# Side-chain swaps in a nanobody against a bacterial four helix bundle protein

The target is a bacterial four helix bundle protein.

Target sequence: MMDEKDNLIVAKSYQFALMIIELYKFLSDNKREYVLSKQLLRSGTSIGANVDEAQAAISKKDFVSKMSIASKEARESKYWLLLLKDSGYIDNNKSKVKVLLHEIDSIIKILTSIVKTGQNNGK

Starting nanobody, numbered sequentially along the chain: QVQLVESGGGLVQAGGSLRLSCAASGYTGDIYLAGWFRQAPGKEREGVAAMWWATGSSLYADSVKGRFTISRDKGKNTVYLQMDSLKPEDTATYYCAAVFKDSGGDTSLHWGQGTQVTVSS

Predicted starting complex, target first:
Amino acid sequence: MMDEKDNLIVAKSYQFALMIIELYKFLSDNKREYVLSKQLLRSGTSIGANVDEAQAAISKKDFVSKMSIASKEARESKYWLLLLKDSGYIDNNKSKVKVLLHEIDSIIKILTSIVKTGQNNGK
Amino acid sequence: QVQLVESGGGLVQAGGSLRLSCAASGYTGDIYLAGWFRQAPGKEREGVAAMWWATGSSLYADSVKGRFTISRDKGKNTVYLQMDSLKPEDTATYYCAAVFKDSGGDTSLHWGQGTQVTVSS
Repeated sequence: MMDEKDNLIVAKSYQFALMIIELYKFLSDNKREYVLSKQLLRSGTSIGANVDEAQAAISKKDFVSKMSIASKEARESKYWLLLLKDSGYIDNNKSKVKVLLHEIDSIIKILTSIVKTGQNNGK
Repeated sequence: QVQLVESGGGLVQAGGSLRLSCAASGYTGDIYLAGWFRQAPGKEREGVAAMWWATGSSLYADSVKGRFTISRDKGKNTVYLQMDSLKPEDTATYYCAAVFKDSGGDTSLHWGQGTQVTVSS
């Protein structure tokens, strides 16, 4: 249950939350963007919070439930990031933006795998 | 209004220690995630340490692992950064940041004004 993928997602979701915090400050200070960025702040920090709570899960069902919520929040976060990029608020040419988009795709793949494995094993 | 007030910065010799404090006040919800960021002159702001408030789970930048410790006092809504074995490279303005979540699920981010840490060789 708690294996290398679980350790990886803990670190990645945490780093993603910090990157979202920095992006939010940039958008609010430099672009005066508060609507999409607030949605991203909520969903992006929720990923790591649910992953963190899953480490203290009392059952396999509880673990899968928390990781499923994290997976949903990760997909929502990607949606907000793409809207910010495609509307011109963030520049795909900046290395931090490229890292952020790459990391959310990685997070989604890892969470999808964790949830699928847990559903097969934790019934 | 939410205010974050940092304290504990100053001048210290390399190898020394400092403890930063960040007290939150004026909030209408709960702290969800709290952390410390730093910015040296001519450099971008970087995350140093952060903590999920409910569980106390914390993670650190590689450059500070083993030297810095983040902690909290839930009763005082205060987050701390204990900085040991300080190096000149740690010289920066240190900012506290906190993400708050209210009972309606609304999320907000607030920053402190920063406190200067200077490490002399």

All structures and binding outcomes here come from computation, and none has been measured.

## 1. Leucine 59 to valine

Swapping leucine 59 to valine in the binder's CDR2 gives a far poorer predicted binder than the starting design. Leu59 rests against the target's Tyr14 and hydrogen bonds to it through the backbone. Val59 still touches the ring, but that bond disappears, as does one from the backbone of the binder's Ala50 to the same tyrosine. The shorter side chain, branched close to the backbone, may fit this surface less well. Leucine stays.

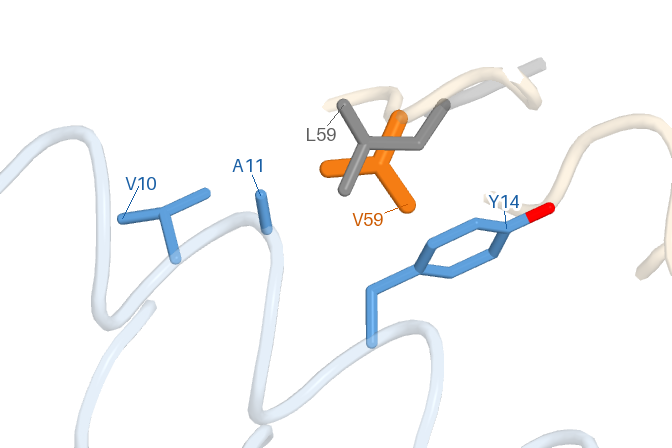
Leucine 59 to valine near the target's Val10, Ala11 and Tyr14, with the old side chain gray, the new one orange and target residues blue. Here and below, any dashes link polar atoms that lie close in one sampled model; only those that persist from model to model count as bonds in the text.

## 2. Tyrosine 32 to histidine

With tyrosine 32 to histidine in CDR1, the design comes out ahead in the prediction. Tyr32 lies against the target's Thr45 and Ala49, whereas the smaller histidine ring hydrogen bonds to Thr45. Elsewhere, the binder's Arg45 gains a salt bridge to the target's Glu22, and the binder's Val99 reaches the target's Leu41. A compact polar ring seems to suit the threonine hydroxyl and may let the rest of the interface settle. This becomes the best design so far.

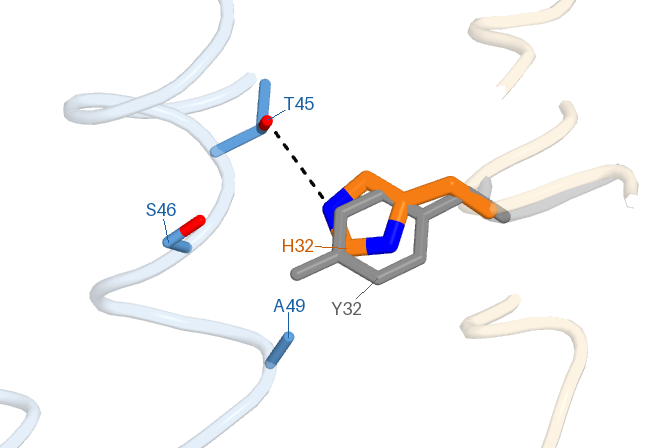
Tyrosine 32 to histidine beside the target's Thr45, Ser46 and Ala49.

## 3. Leucine 59 to tyrosine

Changing leucine 59 to tyrosine leaves the design about level with the best so far in the prediction. Tyr59 touches the target's Val10 as well as Tyr14, but lacks leucine's backbone hydrogen bond. The salt bridge from the binder's Arg45 to the target's Glu22 also goes. Broader packing may offset these losses, suggesting that the backbone bond is dispensable. The swap is not kept.

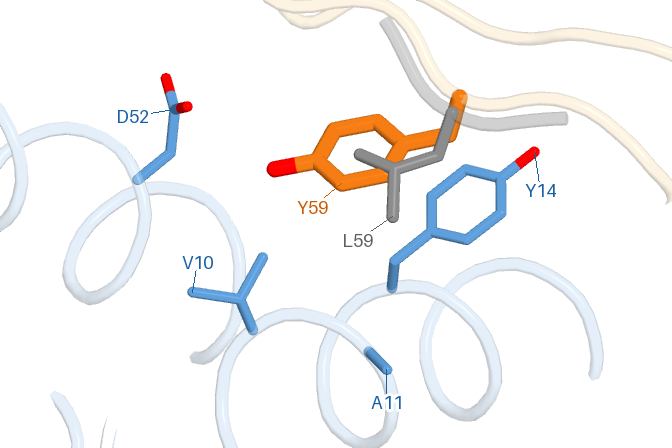
Leucine 59 to tyrosine with the target's Val10, Ala11, Tyr14 and Asp52.

## 4. Serine 57 to alanine

The CDR2 swap of serine 57 to alanine falls far behind in the prediction. Ser57 hydrogen bonds to the target's Asp52, and with alanine the model finds no reliable way to place the binder. Since the swap removes only a hydroxyl, that bond to the carboxylate probably helps anchor the loop. Serine is retained.

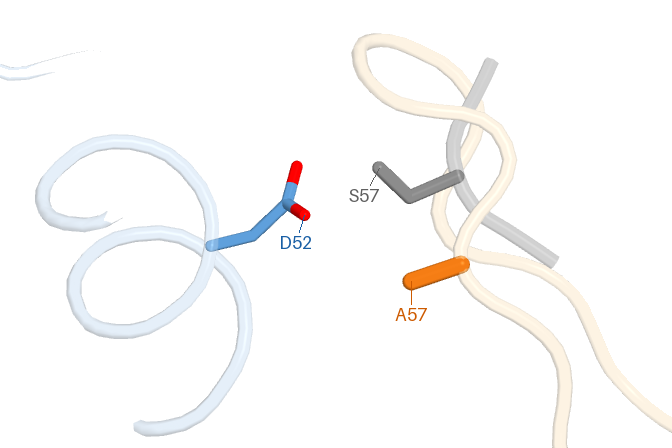
Serine 57 to alanine next to the target's Asp52.

## 5. Alanine 50 to aspartate

Alanine 50 to aspartate, also in CDR2, makes a much poorer predicted binder. Ala50 sits against the target's Tyr14 and hydrogen bonds to it through the backbone. The variant has no dependable bound structure, so its contacts are unknown. A larger, charged group may be hard to bury beside the aromatic ring, and the swap is dropped.

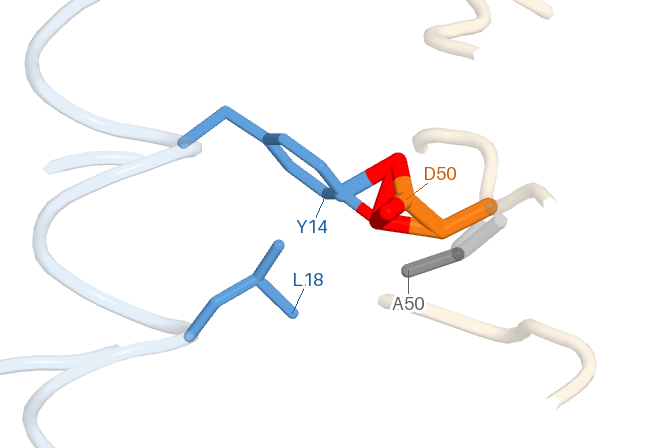
Alanine 50 to aspartate near the target's Tyr14 and Leu18.

## 6. Positions 52, 55, 99 and 105

This trial combines tryptophan 52 to phenylalanine, threonine 55 to serine, valine 99 to leucine and glycine 105 to glutamine, and it comes out far behind in the prediction. In the best design so far, Trp52 spans the target's Ala17, Thr45, Gly48, Ala49 and Asp52, while Thr55 hydrogen bonds to Asp52. In CDR3, Val99 meets the target's Ile21 and Leu41, and Gly105 grazes its Arg42.

The variant's placement is uncertain. A smaller ring may cover the target's small helical residues less well, but no single swap can be blamed. None is kept.

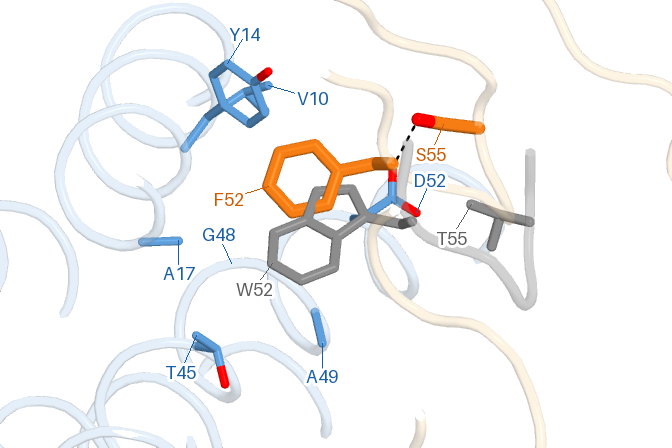
Tryptophan 52 to phenylalanine and threonine 55 to serine with the target's Val10, Tyr14, Ala17, Thr45, Gly48, Ala49 and Asp52.

## 7. Positions 33, 55, 57 and 109

Together, leucine 33 to arginine, threonine 55 to isoleucine, serine 57 to tyrosine and leucine 109 to glutamate yield a far poorer predicted binder. Both small hydroxyl side chains that bond to the target's Asp52 are replaced. Charges also arrive at binder position 109, where leucine lies against the target's Ile21 and Tyr24, and at position 33, which brushes the target's Ala17, Ile21 and Thr45. Lost hydrogen bonds or buried charge could be responsible, though no trustworthy complex emerges to show which. The set is discarded.

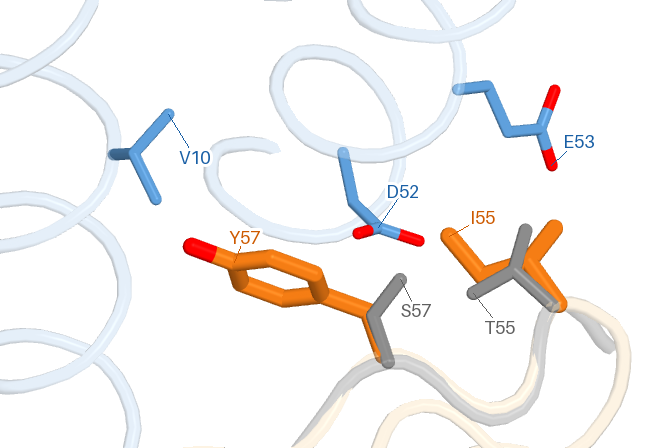
Threonine 55 to isoleucine and serine 57 to tyrosine, laid onto the earlier design's pose, near the target's Val10, Asp52 and Glu53.

## 8. Leucine 59 to aspartate

The prediction puts leucine 59 to aspartate far behind the best design so far. Asp59 keeps both the backbone hydrogen bond and the contact with the target's Tyr14. The losses lie elsewhere: the binder's Phe37, Arg45 and Val99 part from the target's Leu18, Glu22 and Leu41, respectively. Taken with valine and tyrosine, this suggests that position 59 needs a sizeable, largely nonpolar side chain more than it needs the backbone bond. Leucine again stays.

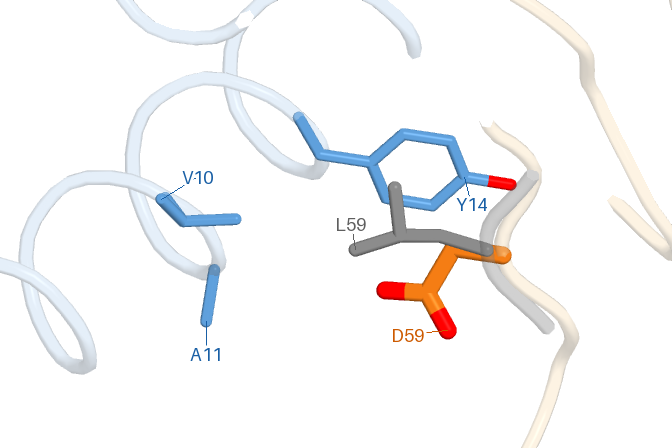
Leucine 59 to aspartate beside the target's Val10, Ala11 and Tyr14.

## 9. Positions 59, 105, 107 and 108

A variant with leucine 59 to arginine, glycine 105 to isoleucine, threonine 107 to histidine and serine 108 to tryptophan is a much poorer predicted binder. Beforehand, Leu59 meets the target's Tyr14 and Thr107 its Arg42, while the binder's Gly105 and Ser108 only skim the target's Arg42 and Leu41, respectively. The variant cannot be positioned with confidence. Charge beside the tyrosine or crowding in CDR3 might explain this, but the effects are inseparable. Nothing carries forward.

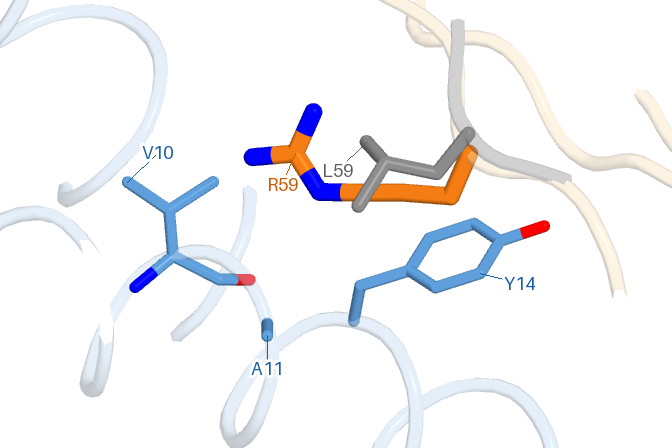
Leucine 59 to arginine, laid onto the earlier design's pose, near the target's Val10, Ala11 and Tyr14.

## 10. Threonine 107 to valine

Threonine 107 to valine in CDR3 produces a better predicted binder. Thr107 touches the target's Arg42, and Val107 holds that contact while adding the target's Leu41. Valine has nearly the shape of threonine, with a methyl in place of the hydroxyl, which probably suits the leucine and the nonpolar stem of the arginine. The best design so far now carries His32 and Val107.

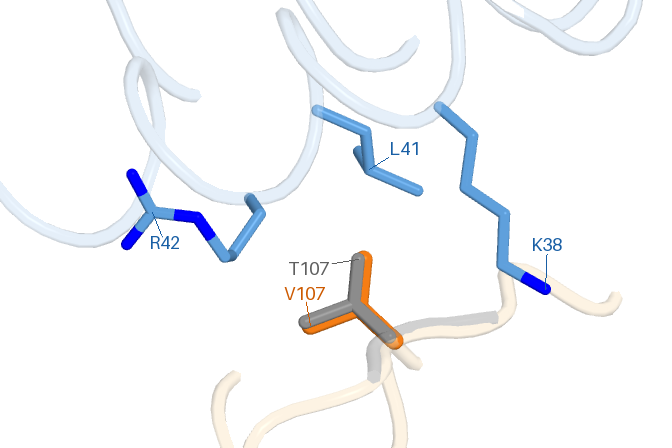
Threonine 107 to valine with the target's Lys38, Leu41 and Arg42.

## 11. Positions 32, 33, 107 and 109

Combining histidine 32 to tyrosine, leucine 33 to asparagine, valine 107 to glutamine and leucine 109 to glycine sends the design far behind in the prediction. The set removes the histidine that bonds to the target's Thr45. It also replaces nonpolar side chains facing the target's Leu41 and Arg42 (Val107), its Ile21 and Tyr24 (Leu109) and, loosely, its Ala17, Ile21 and Thr45 (Leu33). No reliable bound arrangement is found. Reduced hydrophobic packing is a plausible shared cause, and all four swaps are dropped.

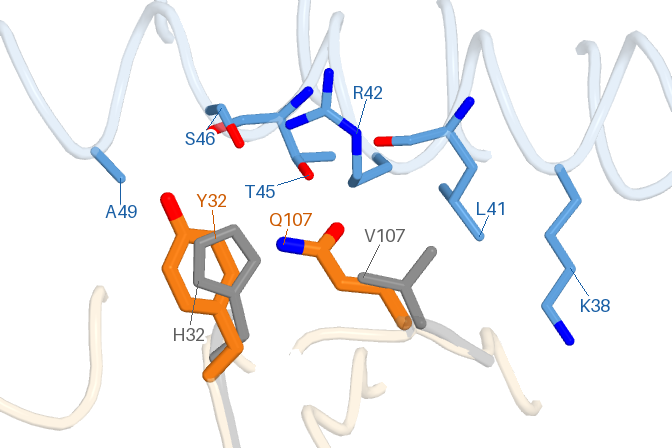
Valine 107 to glutamine and histidine 32 to tyrosine, laid onto the earlier design's pose, with the target's Lys38, Leu41, Arg42, Thr45, Ser46 and Ala49.

## 12. Positions 50, 52, 57 and 59

Four CDR2 swaps, alanine 50 to glutamine, tryptophan 52 to phenylalanine, serine 57 to glycine and leucine 59 to methionine, give a far poorer predicted binder. Gln50 hydrogen bonds to the backbone of the target's Tyr14 and reaches its Leu18. Phe52 gains the target's Tyr14 but gives up tryptophan's contacts with Ala17 and Thr45. Gly57 trades serine's bond to the target's Asp52 for a backbone bond to Tyr14. Met59 touches the target's Ala11 and Tyr14 without leucine's backbone bond, and the binder's Leu33 closes on the target's Thr45.

The new contacts apparently fail to make up for the old. Losing the serine hydroxyl echoes trial 4, although its share here is unknown. The set is not kept.

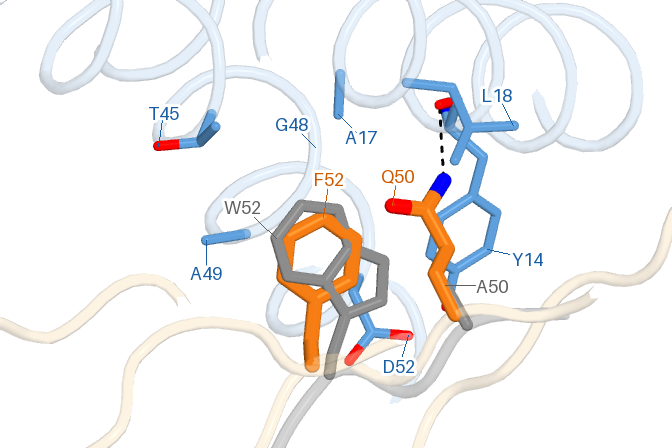
Tryptophan 52 to phenylalanine and alanine 50 to glutamine with the target's Tyr14, Ala17, Leu18, Thr45, Gly48, Ala49 and Asp52.

## 13. Positions 50, 54, 55 and 103

With alanine 50 to glycine, alanine 54 to arginine, threonine 55 to arginine and serine 103 to proline, the design comes out ahead in the prediction. Ala54 has no stable contact, whereas Arg54 forms a salt bridge with the target's Glu53. Arg55 replaces threonine's hydrogen bond to the target's Asp52 with a salt bridge and a bond to that residue's backbone, and it also lies along Glu53 and Ala56.

Gly50 keeps the backbone bond to the target's Tyr14 but loses alanine's packing, and the binder's Leu59 loses its own backbone bond there. Position 103 in CDR3 makes no lasting contact before or after. Pairing positive charges with the acidic patch is a likely source of the gain, but no swap is tested alone. All four join the best design so far.

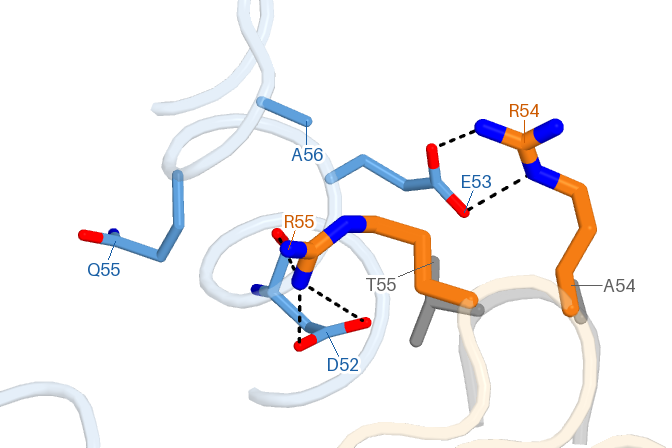
Threonine 55 to arginine and alanine 54 to arginine beside the target's Asp52, Glu53, Gln55 and Ala56.

## 14. Positions 54, 57, 99 and 109

Arginine 54 to asparagine, serine 57 to tyrosine, valine 99 to serine and leucine 109 to tryptophan together fall far behind in the prediction. They remove the charge paired with the target's Glu53 and the serine bonded to its Asp52. They also make Val99 polar and Leu109 bulkier, where both touch the target's Ile21 and the leucine also meets Tyr24. Any of these could matter, and the modelled complex is too uncertain to tell. None is retained.

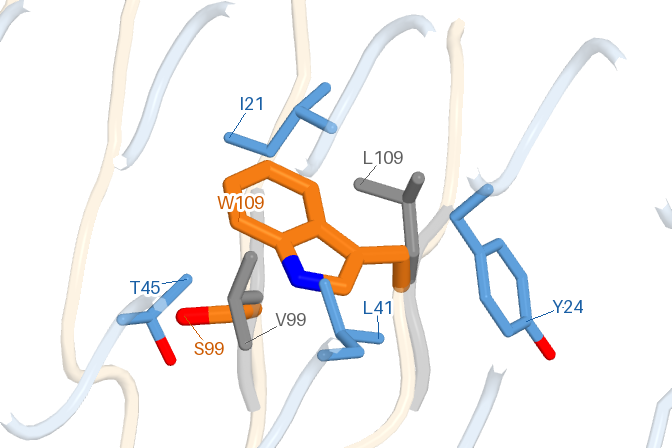
Leucine 109 to tryptophan and valine 99 to serine, laid onto the earlier design's pose, near the target's Ile21, Tyr24, Leu41 and Thr45.

## 15. Positions 52, 54, 55 and 101

Swapping tryptophan 52 to glutamate, arginine 54 to histidine, arginine 55 to asparagine and lysine 101 to leucine makes a much poorer predicted binder. The broad ring and both arginines that pair with the target's Asp52 and Glu53 are gone, while Lys101 in CDR3 had only grazed the target's Ser46. No convincing placement results. Glutamate may be repelled by the acidic patch, though its effect is not isolated. The set is discarded.

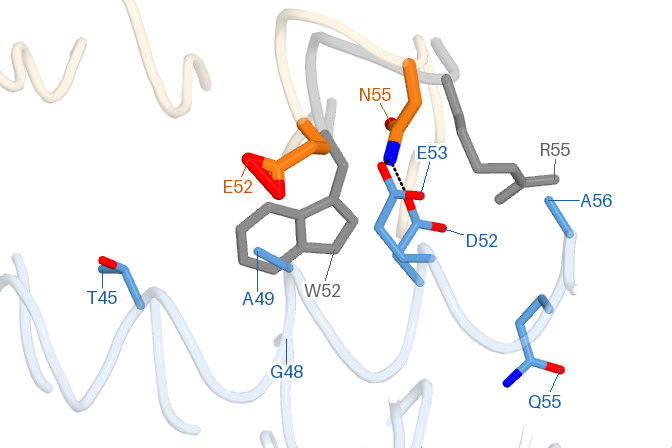
Tryptophan 52 to glutamate and arginine 55 to asparagine with the target's Thr45, Gly48, Ala49, Asp52, Glu53, Gln55 and Ala56.

## The best design

The design from trial 13 is the best overall. It is a far better predicted binder than the start, with a confidently modelled interface, and it carries His32, Gly50, Arg54, Arg55, Pro103 and Val107.

Final sequence: QVQLVESGGGLVQAGGSLRLSCAASGYTGDIHLAGWFRQAPGKEREGVAGMWWRRGSSLYADSVKGRFTISRDKGKNTVYLQMDSLKPEDTATYYCAAVFKDPGGDVSLHWGQGTQVTVSS

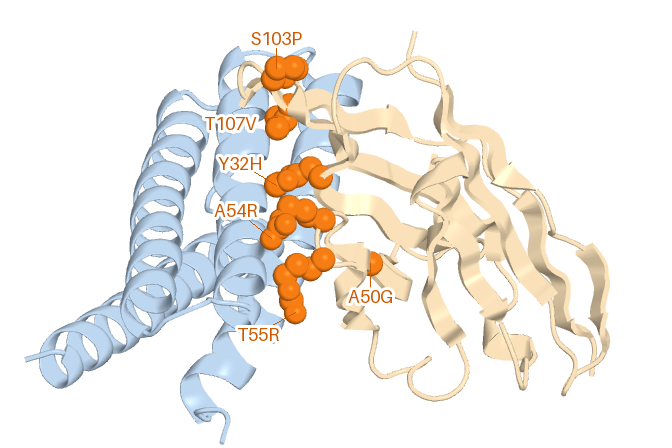
The whole final complex, with the target pale blue, the binder pale orange and side chains that differ from the start as orange spheres.

## What the predictions favor against this target

At the target's Asp52 and Glu53, the predictions favor hydrogen bond donors and positive charge. Binder Ser57 has direct support from a single swap, while Arg54 and Arg55 are supported as part of a group. Nearby, Trp52 covers the small residues around the target's Gly48 and Ala49, and every set that replaces it falls behind. At the target's Thr45, binder His32 is preferred to tyrosine.

Around the target's Tyr14, the favored pattern is alanine or glycine at binder position 50 and leucine or tyrosine at 59. Along the target's Ile21, Tyr24, Leu41 and Arg42, the best design uses medium-sized nonpolar side chains, Val99, Val107 and Leu109, of which only Val107 is tested alone. The framework contributes too, though it is never varied: binder Phe37 and Trp111 lie against the target's Ile21, and binder Glu44 and Arg45 pair with the target's Lys96 and Glu22.

The predictions argue most clearly against aspartate at binder position 50 or 59, valine at 59, and removing the hydroxyl of Ser57.